A nanobody against an Enterococcus PTS EIIB type-3 domain-containing protein

The target, a PTS EIIB type-3 domain-containing protein from Enterococcus, was represented by this sequence: MSIQNVLLLQEHPFKWNSPPRILANILKGEFDSNHLRIKVADYQKLKQQKVSANLILIEPTAKYLKPHVERLYGNQAKVEVMELNAYTALNAPLLIQQIQENLT

The binder was a nanobody of 119 residues, which started as: EVQLVESGGGLVQPGGSLRLSCAASGRISRLYNRGWFRQAPGQEREFVALIEWRDGDTDYSDSAKGRFTISRDNAKNTVYLQMNSLKPEDTGVYFCAAEKSADTLDMYWGQGTQVTVSS

Predicted starting complex, target first:
Amino acid sequence: MSIQNVLLLQEHPFKWNSPPRILANILKGEFDSNHLRIKVADYQKLKQQKVSANLILIEPTAKYLKPHVERLYGNQAKVEVMELNAYTALNAPLLIQQIQENLT
Amino acid sequence: EVQLVESGGGLVQPGGSLRLSCAASGRISRLYNRGWFRQAPGQEREFVALIEWRDGDTDYSDSAKGRFTISRDNAKNTVYLQMNSLKPEDTGVYFCAAEKSADTLDMYWGQGTQVTVSS
Repeated sequence: MSIQNVLLLQEHPFKWNSPPRILANILKGEFDSNHLRIKVADYQKLKQQKVSANLILIEPTAKYLKPHVERLYGNQAKVEVMELNAYTALNAPLLIQQIQENLT
Repeated sequence: EVQLVESGGGLVQPGGSLRLSCAASGRISRLYNRGWFRQAPGQEREFVALIEWRDGDTDYSDSAKGRFTISRDNAKNTVYLQMNSLKPEDTGVYFCAAEKSADTLDMYWGQGTQVTVSS
């Protein structure tokens, strides 16, 4: 049984209270799954060390990073921009819906 | 395995100051941030402050801004939290934390040091 890795990507390295991090903690606490692993990284760390991912969701304020992330990860992960309403409202159920629609 | 060891907690009156220290026992990449969380009884652990190890950039929670200062000493592999103008609501266990991989949810944690602000 394969684990699906979902990476929430923030732009800047020095935020420990960012929406991606808050959402990731909600998802881990509310969704019990042996098949889904939620991770958070920033773009600078992602360039230095590869992180396993099947789906990468970029925070909307950094959507310009999409082609750059696709260059690094496009052969192994689907790269999308996180739903704006999930991001601004910290809406974990909406984010899970987006995750499910993008994993096969 | 890196260990983080906090010190400097204690009992202090409102308006007082404390300085917390956190020494790391081994190498952590200069790319990875270090900082502080705190936890009051019955509450979730909350972010207080971080410092970017390479460049020294800092970030603070709203409750810490203007009262707390995070700093580092590279030679001692130590991060500090200067806490001024302490209030009873600052009471809690303060944990040192450091990122350990590019997945920033994967962290080293210290054992915690108690800070009590009470008359």

All the structures and binding outcomes that follow were computed, and none was measured.

The site had three parts. A target loop from Pro13 to Asn17 presented Trp16 to the binder's Asn33, Phe37, Phe47, Leu50, Ala97, Glu99 and Met107. A target strand carrying Lys39 and Val40, together with the helical Arg21 and Lys28, met residues 103 to 105 of CDR3, the binder's third antigen-binding loop. The target's Lys45, Gln48 and Gln49 faced parts of CDR1 and CDR3. In each trial, a script made mutations in the best design so far, the incumbent, and the variant was compared with it.

The first trial put glutamate in place of Ser101 in CDR3, and predicted binding was greatly reduced. The serine had only grazed the target's Lys45 and Gln49, yet the variant could not be placed on the target with confidence. An acid near a lysine might have seemed attractive, and the serine's faint contacts did not explain so large a loss. The starting design remained the incumbent.

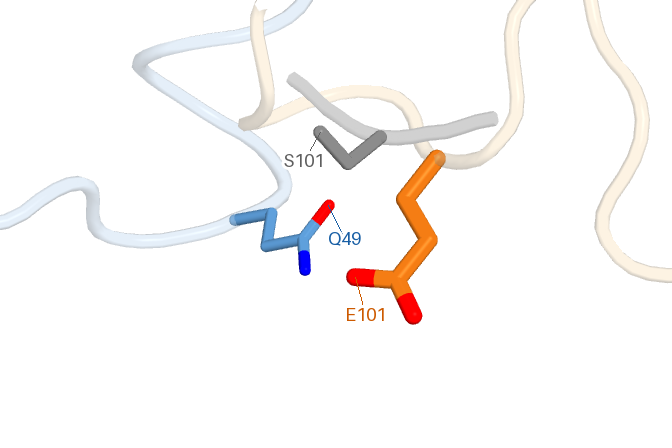
Glutamate in place of Ser101, overlaid on the earlier pose near target Gln49, with the old side chain gray, the new one orange and the target blue. In every panel, a dashed line is a polar contact in that particular model; the text follows the consensus of the predictions, so the two can differ.

The second trial combined glutamate in place of Asp57 in CDR2 with alanine in place of Thr104 in CDR3. The computed verdict: reduced binding. Glu57 rested on the target's Phe14, which aspartate had only brushed, while binder Leu50 lost touch with target Lys15. Ala104 kept the backbone hydrogen bonds to the target's Arg21 and Val40 and lay against Val40, but the threonine's side-chain hydrogen bonds to both were gone, as was its contact with Lys45. The missing hydroxyl was a plausible cause, though neither mutation was tried alone.

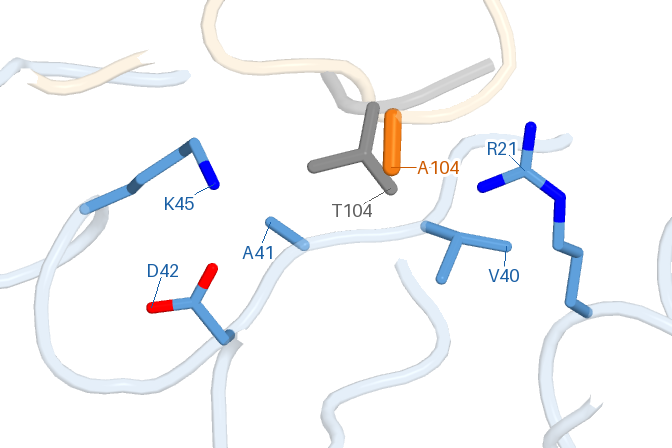
Alanine in place of Thr104, with target Arg21, Val40 and Lys45.

With tyrosine in place of Gly35 in CDR1 and tyrosine in place of Glu99 in CDR3, the next variant looked like a major downgrade in silico. No reliable pose emerged. Glu99 had made a hydrogen bond to the target's Trp16 and a salt bridge to its Lys45, and Gly35 had just reached the same tryptophan. Two large rings may have crowded Trp16, and the salt bridge was no longer possible.

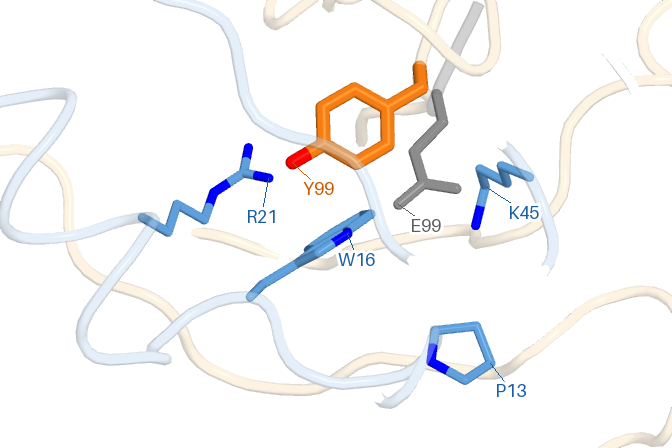
Tyrosine in place of Glu99, overlaid on the earlier pose with target Pro13, Trp16, Arg21 and Lys45.

Per the model, glycine in place of Asp103 in CDR3 severely impaired recognition of the target. The aspartate had lain against the target's Lys39 and hydrogen-bonded to the backbone of Val40. Without it, the binder's position became uncertain. Glycine removes the side chain and frees the backbone, so it probably cost the loop both an anchor and some rigidity.

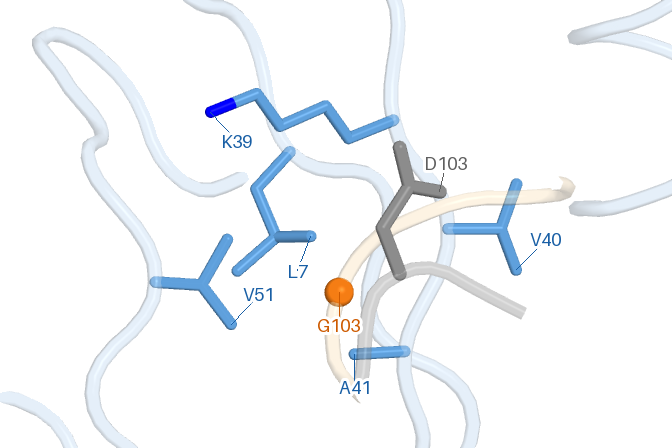
Glycine in place of Asp103, overlaid on the earlier pose with target Lys39, Val40 and Ala41.

Following a mutation to valine in place of Asp59 in CDR2, predicted binding fell sharply. Asp59 had leaned on the target's Lys15 and formed a salt bridge with it, whereas the variant had no convincing pose. Valine offers nothing to a positive charge, which suggested that this ion pair helped hold the target loop.

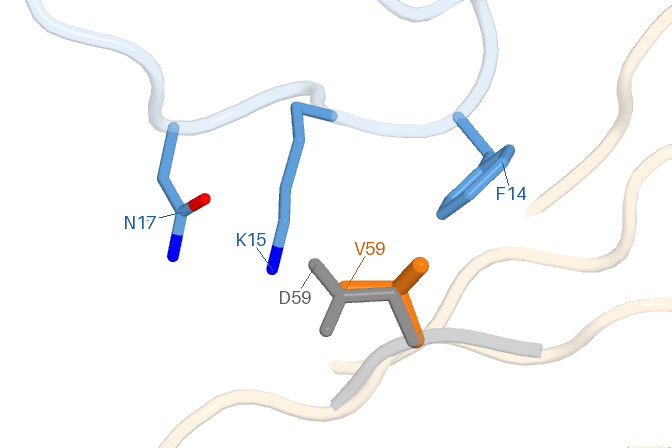
Valine in place of Asp59, overlaid on the earlier pose with target Phe14, Lys15 and Asn17.

Next came tryptophan in place of Leu105 in CDR3. Modelled binding: much reduced. Leucine had nestled among the target's Arg21, Lys28, Lys39 and Val40, where the long stems of charged side chains can provide a greasy surface. The variant gave no trustworthy complex, perhaps because a rigid indole was too big for this space between helix and strand.

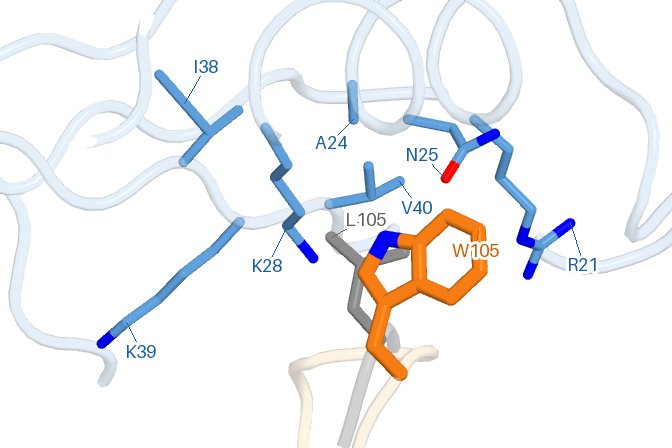
Tryptophan in place of Leu105, with target Arg21, Lys28, Lys39 and Val40.

Checked in silico, aspartate in place of the binder's Ser101 looked like a downgrade. Like serine, it only skimmed the target's Lys45 and Gln49, and further along CDR3, Leu105 lost its contact with target Lys28. Both acids had now fared worse here, the longer one much more so. One possible reading was that a loop already carrying Glu99 and Asp103 tolerated further negative charge poorly.

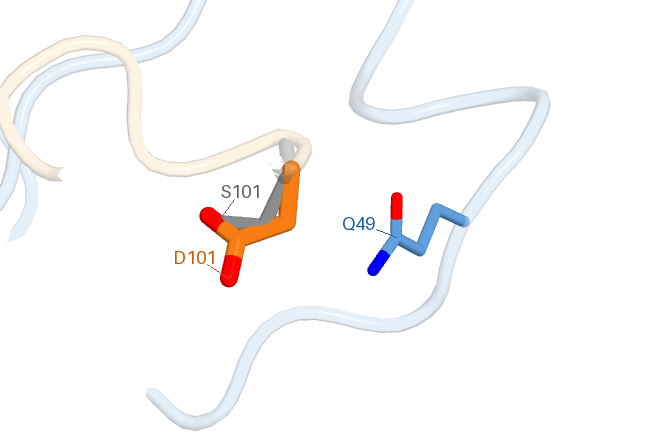
Aspartate in place of Ser101, beside target Gln49.

The eighth trial placed two mutations in CDR3, arginine in place of Asp103 and alanine in place of Met107, and the model indicated badly impaired recognition. The binder took a different pose, in which neither new residue held a steady contact. Asp103 had engaged the target's Lys39 and Val40, and Met107 had helped cover its Trp16. Either the charge reversal or the lost packing could have been responsible.

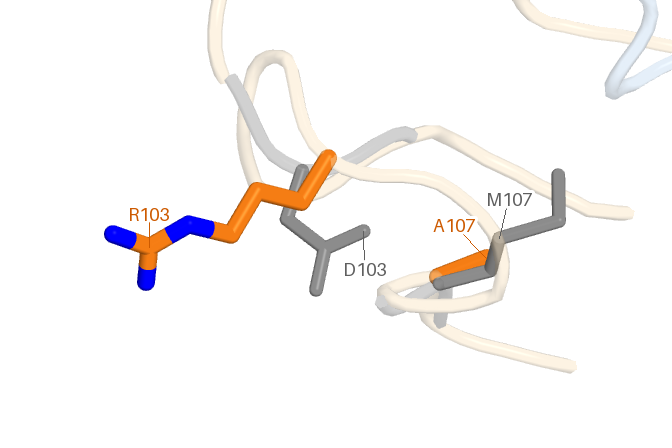
Arginine in place of Asp103 and alanine in place of Met107, with the earlier binder overlaid on the variant.

With isoleucine in place of Asp103 as the only mutation, predicted binding was again greatly reduced. The binder changed pose, and the isoleucine found no lasting partner on the target. A hydrocarbon side chain cannot make the hydrogen bond to the backbone of target Val40, so bulk alone apparently could not stand in for aspartate.

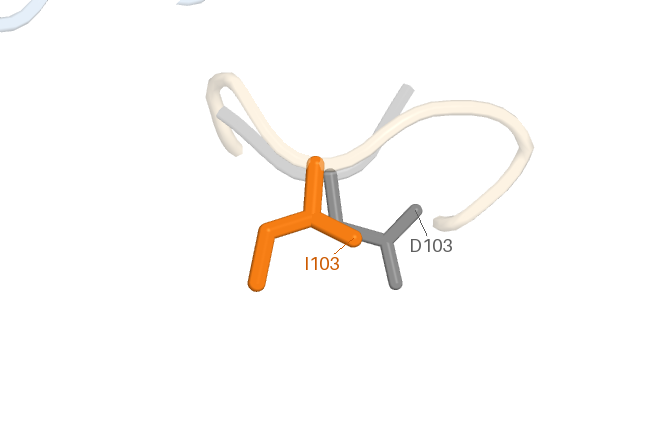
Isoleucine in place of Asp103, with the earlier binder overlaid on the variant.

The tenth trial used serine in place of Asp103. The prediction: reduced binding, though less drastically than with the other replacements. The pose changed here too, and the serine lay against the target's Ile26 instead of Lys39 and Val40. A small polar group may have been a milder substitute, but none of the variants at this position had preserved the original arrangement.

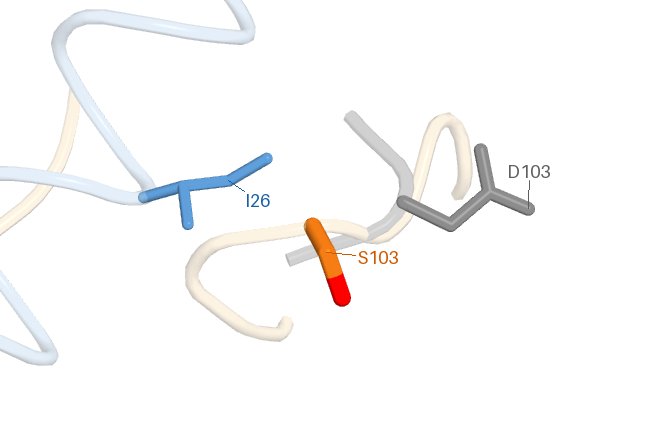
Serine in place of Asp103 beside target Ile26, with the earlier binder overlaid on the variant.

Threonine in place of Leu31 in CDR1, together with methionine in place of Leu50 in CDR2, looked like a step down in the calculations. Leu31 had rested on the target's Gln48, while threonine only brushed Gln48 and Lys45. Leu50 had spanned the target's Phe14, Lys15 and Trp16, while methionine kept just Trp16. Binder Asn33 also lost its hydrogen bond to the backbone of target Pro13, and binder Leu105 left target Lys28. A looser fit around the target loop was a reasonable explanation, but the two mutations could not be separated.

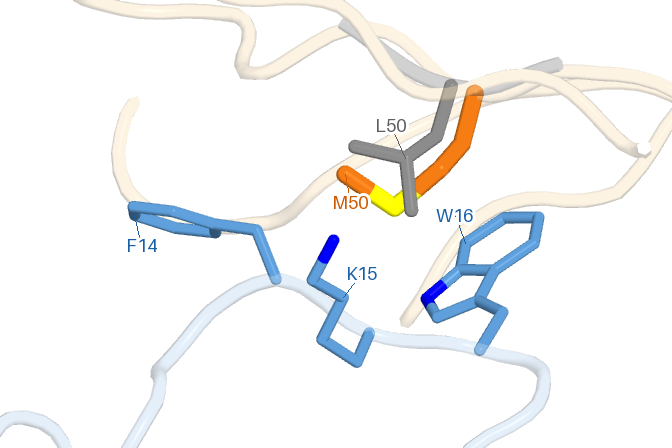
Methionine in place of Leu50, with target Phe14, Lys15 and Trp16.

According to the model, serine in place of Arg34 in CDR1 plus leucine in place of Asp57 in CDR2 strongly impaired recognition. The variant could not be positioned reliably. Arg34 had scarcely touched the target's Trp16, and Asp57 had been just as marginal at its Phe14, so direct contacts did not account for the result.

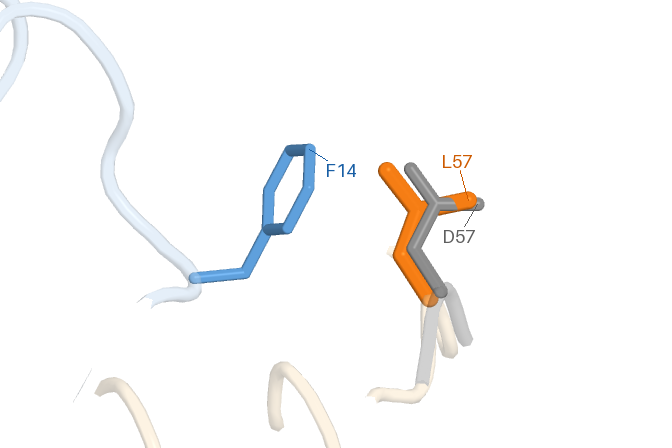
Leucine in place of Asp57, overlaid on the earlier pose near target Phe14.

Following methionine in place of the binder's Leu50 and aspartate in place of its Glu99, expected binding dropped steeply, and no dependable pose was found. Both original residues had touched the target's Trp16. Aspartate keeps the charge but is one carbon shorter, so it may have fallen short of Trp16 and target Lys45, while methionine may have fitted the target loop less closely than branched leucine. The starting design was still the incumbent.

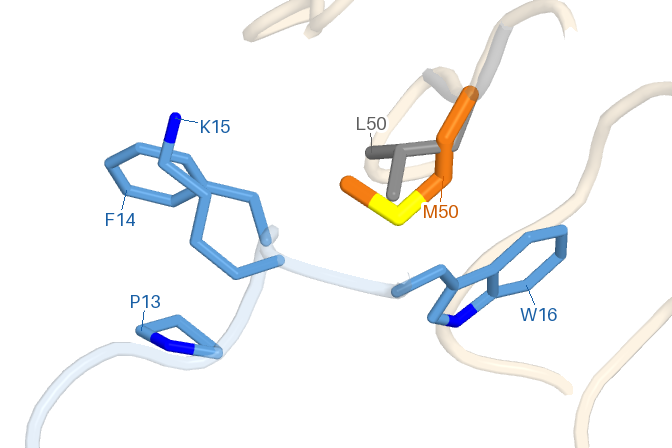
Methionine in place of Leu50, overlaid on the earlier pose with target Pro13, Phe14, Lys15 and Trp16.

The fourteenth trial put alanine in place of Leu31 and serine in place of Tyr32, both in CDR1. Predicted binding: improved. Tyr32 had lain on the target's Lys45 and hydrogen-bonded to its Gln49, whereas serine made no steady contact. Ala31 only grazed the target's Lys45 and Gln48, giving up leucine's closer hold on Gln48, and binder Leu105 lost target Lys28. These losses did not explain a gain, although smaller side chains might have let the rest of the interface settle more easily. Both mutations were carried forward in the new incumbent.

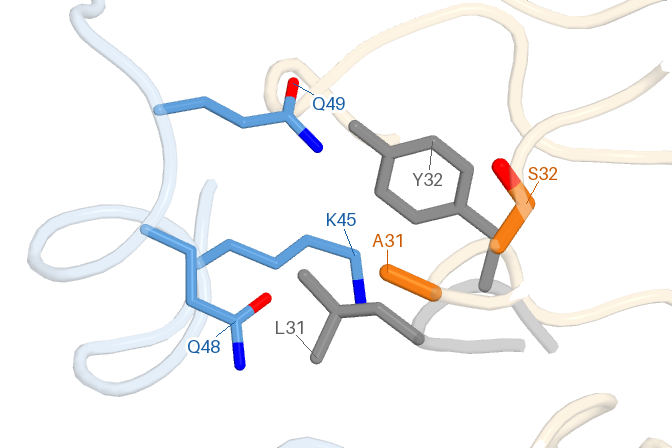
Alanine in place of Leu31 and serine in place of Tyr32, with target Lys45, Gln48 and Gln49.

Checked in silico on that background, asparagine in place of Asp57 in CDR2 looked like an upgrade. In the incumbent, Asp57 had come to rest against the target's Phe14, and asparagine kept that contact. The two side chains are nearly the same shape, so the benefit may have come from setting a neutral amide beside the aromatic ring instead of a charge. Leucine, also neutral, had been tried only alongside a mutation at binder Arg34, so it offered no clean comparison. The variant with Asn57 became the incumbent.

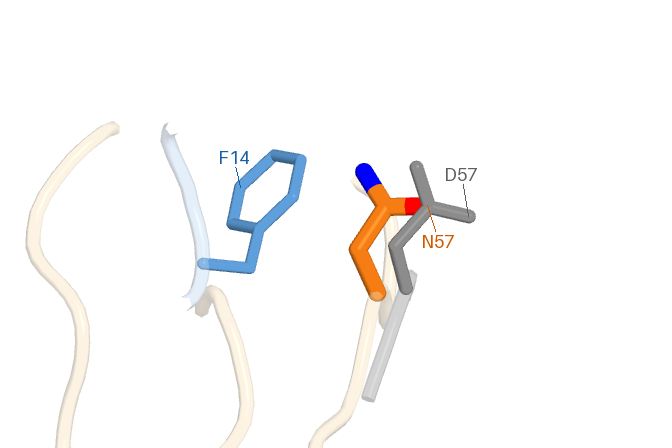
Asparagine in place of Asp57, beside target Phe14.

Per the model, leucine in place of Gly35 in CDR1 greatly impaired recognition. Leucine pressed against the target's Trp16, which glycine had hardly reached, and binder Asp59 gained a hydrogen bond to that tryptophan's backbone. However, the binder's Asn33, Phe47 and Leu50 lost their packing against the target's Trp16, Asn17 and Lys15, respectively. The added bulk probably nudged the target loop out of its seat. The incumbent kept its glycine.

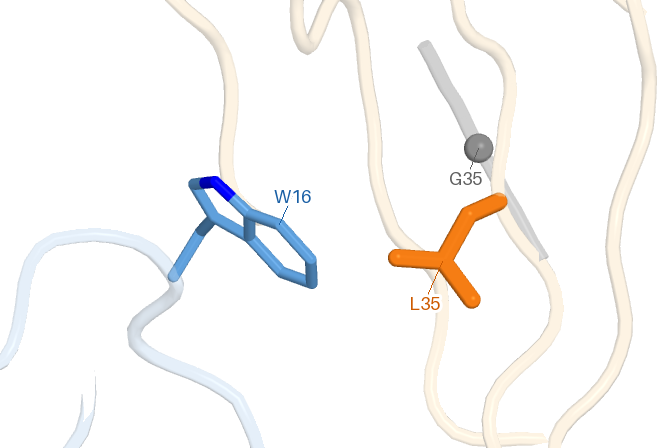
Leucine in place of Gly35, beside target Trp16.

Following tyrosine in place of Ala97 and serine in place of Leu105, both in CDR3, computed binding was far weaker, with no credible pose. Ala97 had touched the target's Trp16, where a tyrosine may not have fitted. Serine was probably too small and polar to replace leucine among the target's Arg21, Lys28, Lys39 and Val40. Either mutation could have done the damage, and neither was kept.

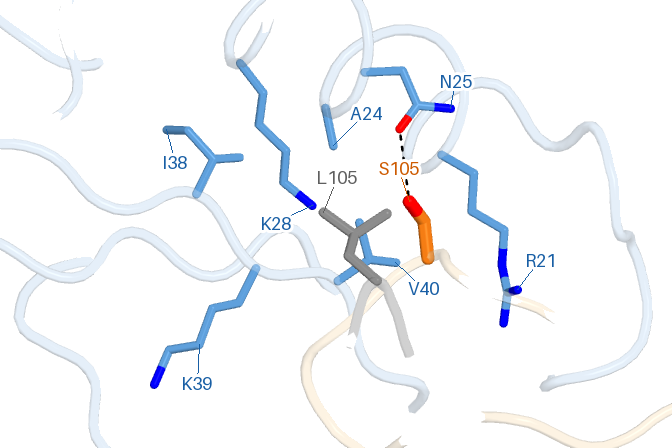
Serine in place of Leu105, with target Arg21, Lys28, Lys39 and Val40.

The best design overall carried Ala31, Ser32 and Asn57. It had a confidently modelled interface and was predicted to bind better than the start. Its sequence was: EVQLVESGGGLVQPGGSLRLSCAASGRISRASNRGWFRQAPGQEREFVALIEWRDGNTDYSDSAKGRFTISRDNAKNTVYLQMNSLKPEDTGVYFCAAEKSADTLDMYWGQGTQVTVSS

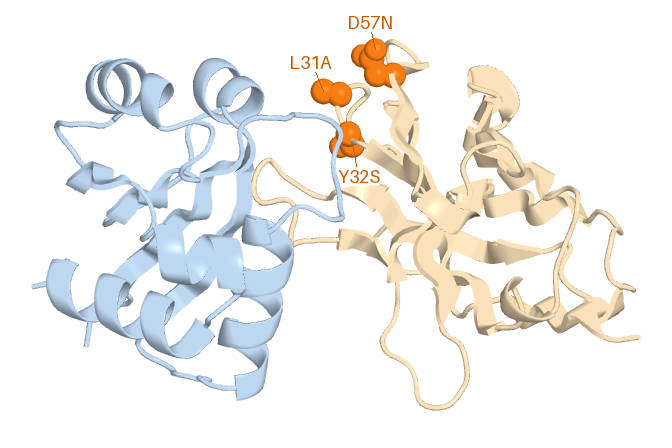
The whole final complex, with the target pale blue, the binder pale orange and the side chains that differ from the start as orange spheres.

So what did this target want from a binder? The predictions favored a roomy, largely hydrophobic pocket for its Trp16, lined by the binder's Asn33, Phe37, Phe47, Leu50, Ala97 and Met107, with glycine at position 35 leaving space. They favored aspartate at binder position 59 to pair with target Lys15, and the best design retained glutamate at 99 to reach target Trp16 and Lys45. Along the target strand, it kept aspartate at 103 and threonine at 104 for hydrogen bonds, and a medium-sized hydrophobic leucine at 105. Single mutations supported the choices at 35, 59, 103 and 105, while the rest relied on paired mutations or contacts alone.

At the rim, the predictions favored small residues at binder positions 31 and 32, taken together, and asparagine at 57 beside target Phe14. They argued against an acid at binder position 101, extra bulk at 35 or 105, and giving up the aspartate at 59 or 103.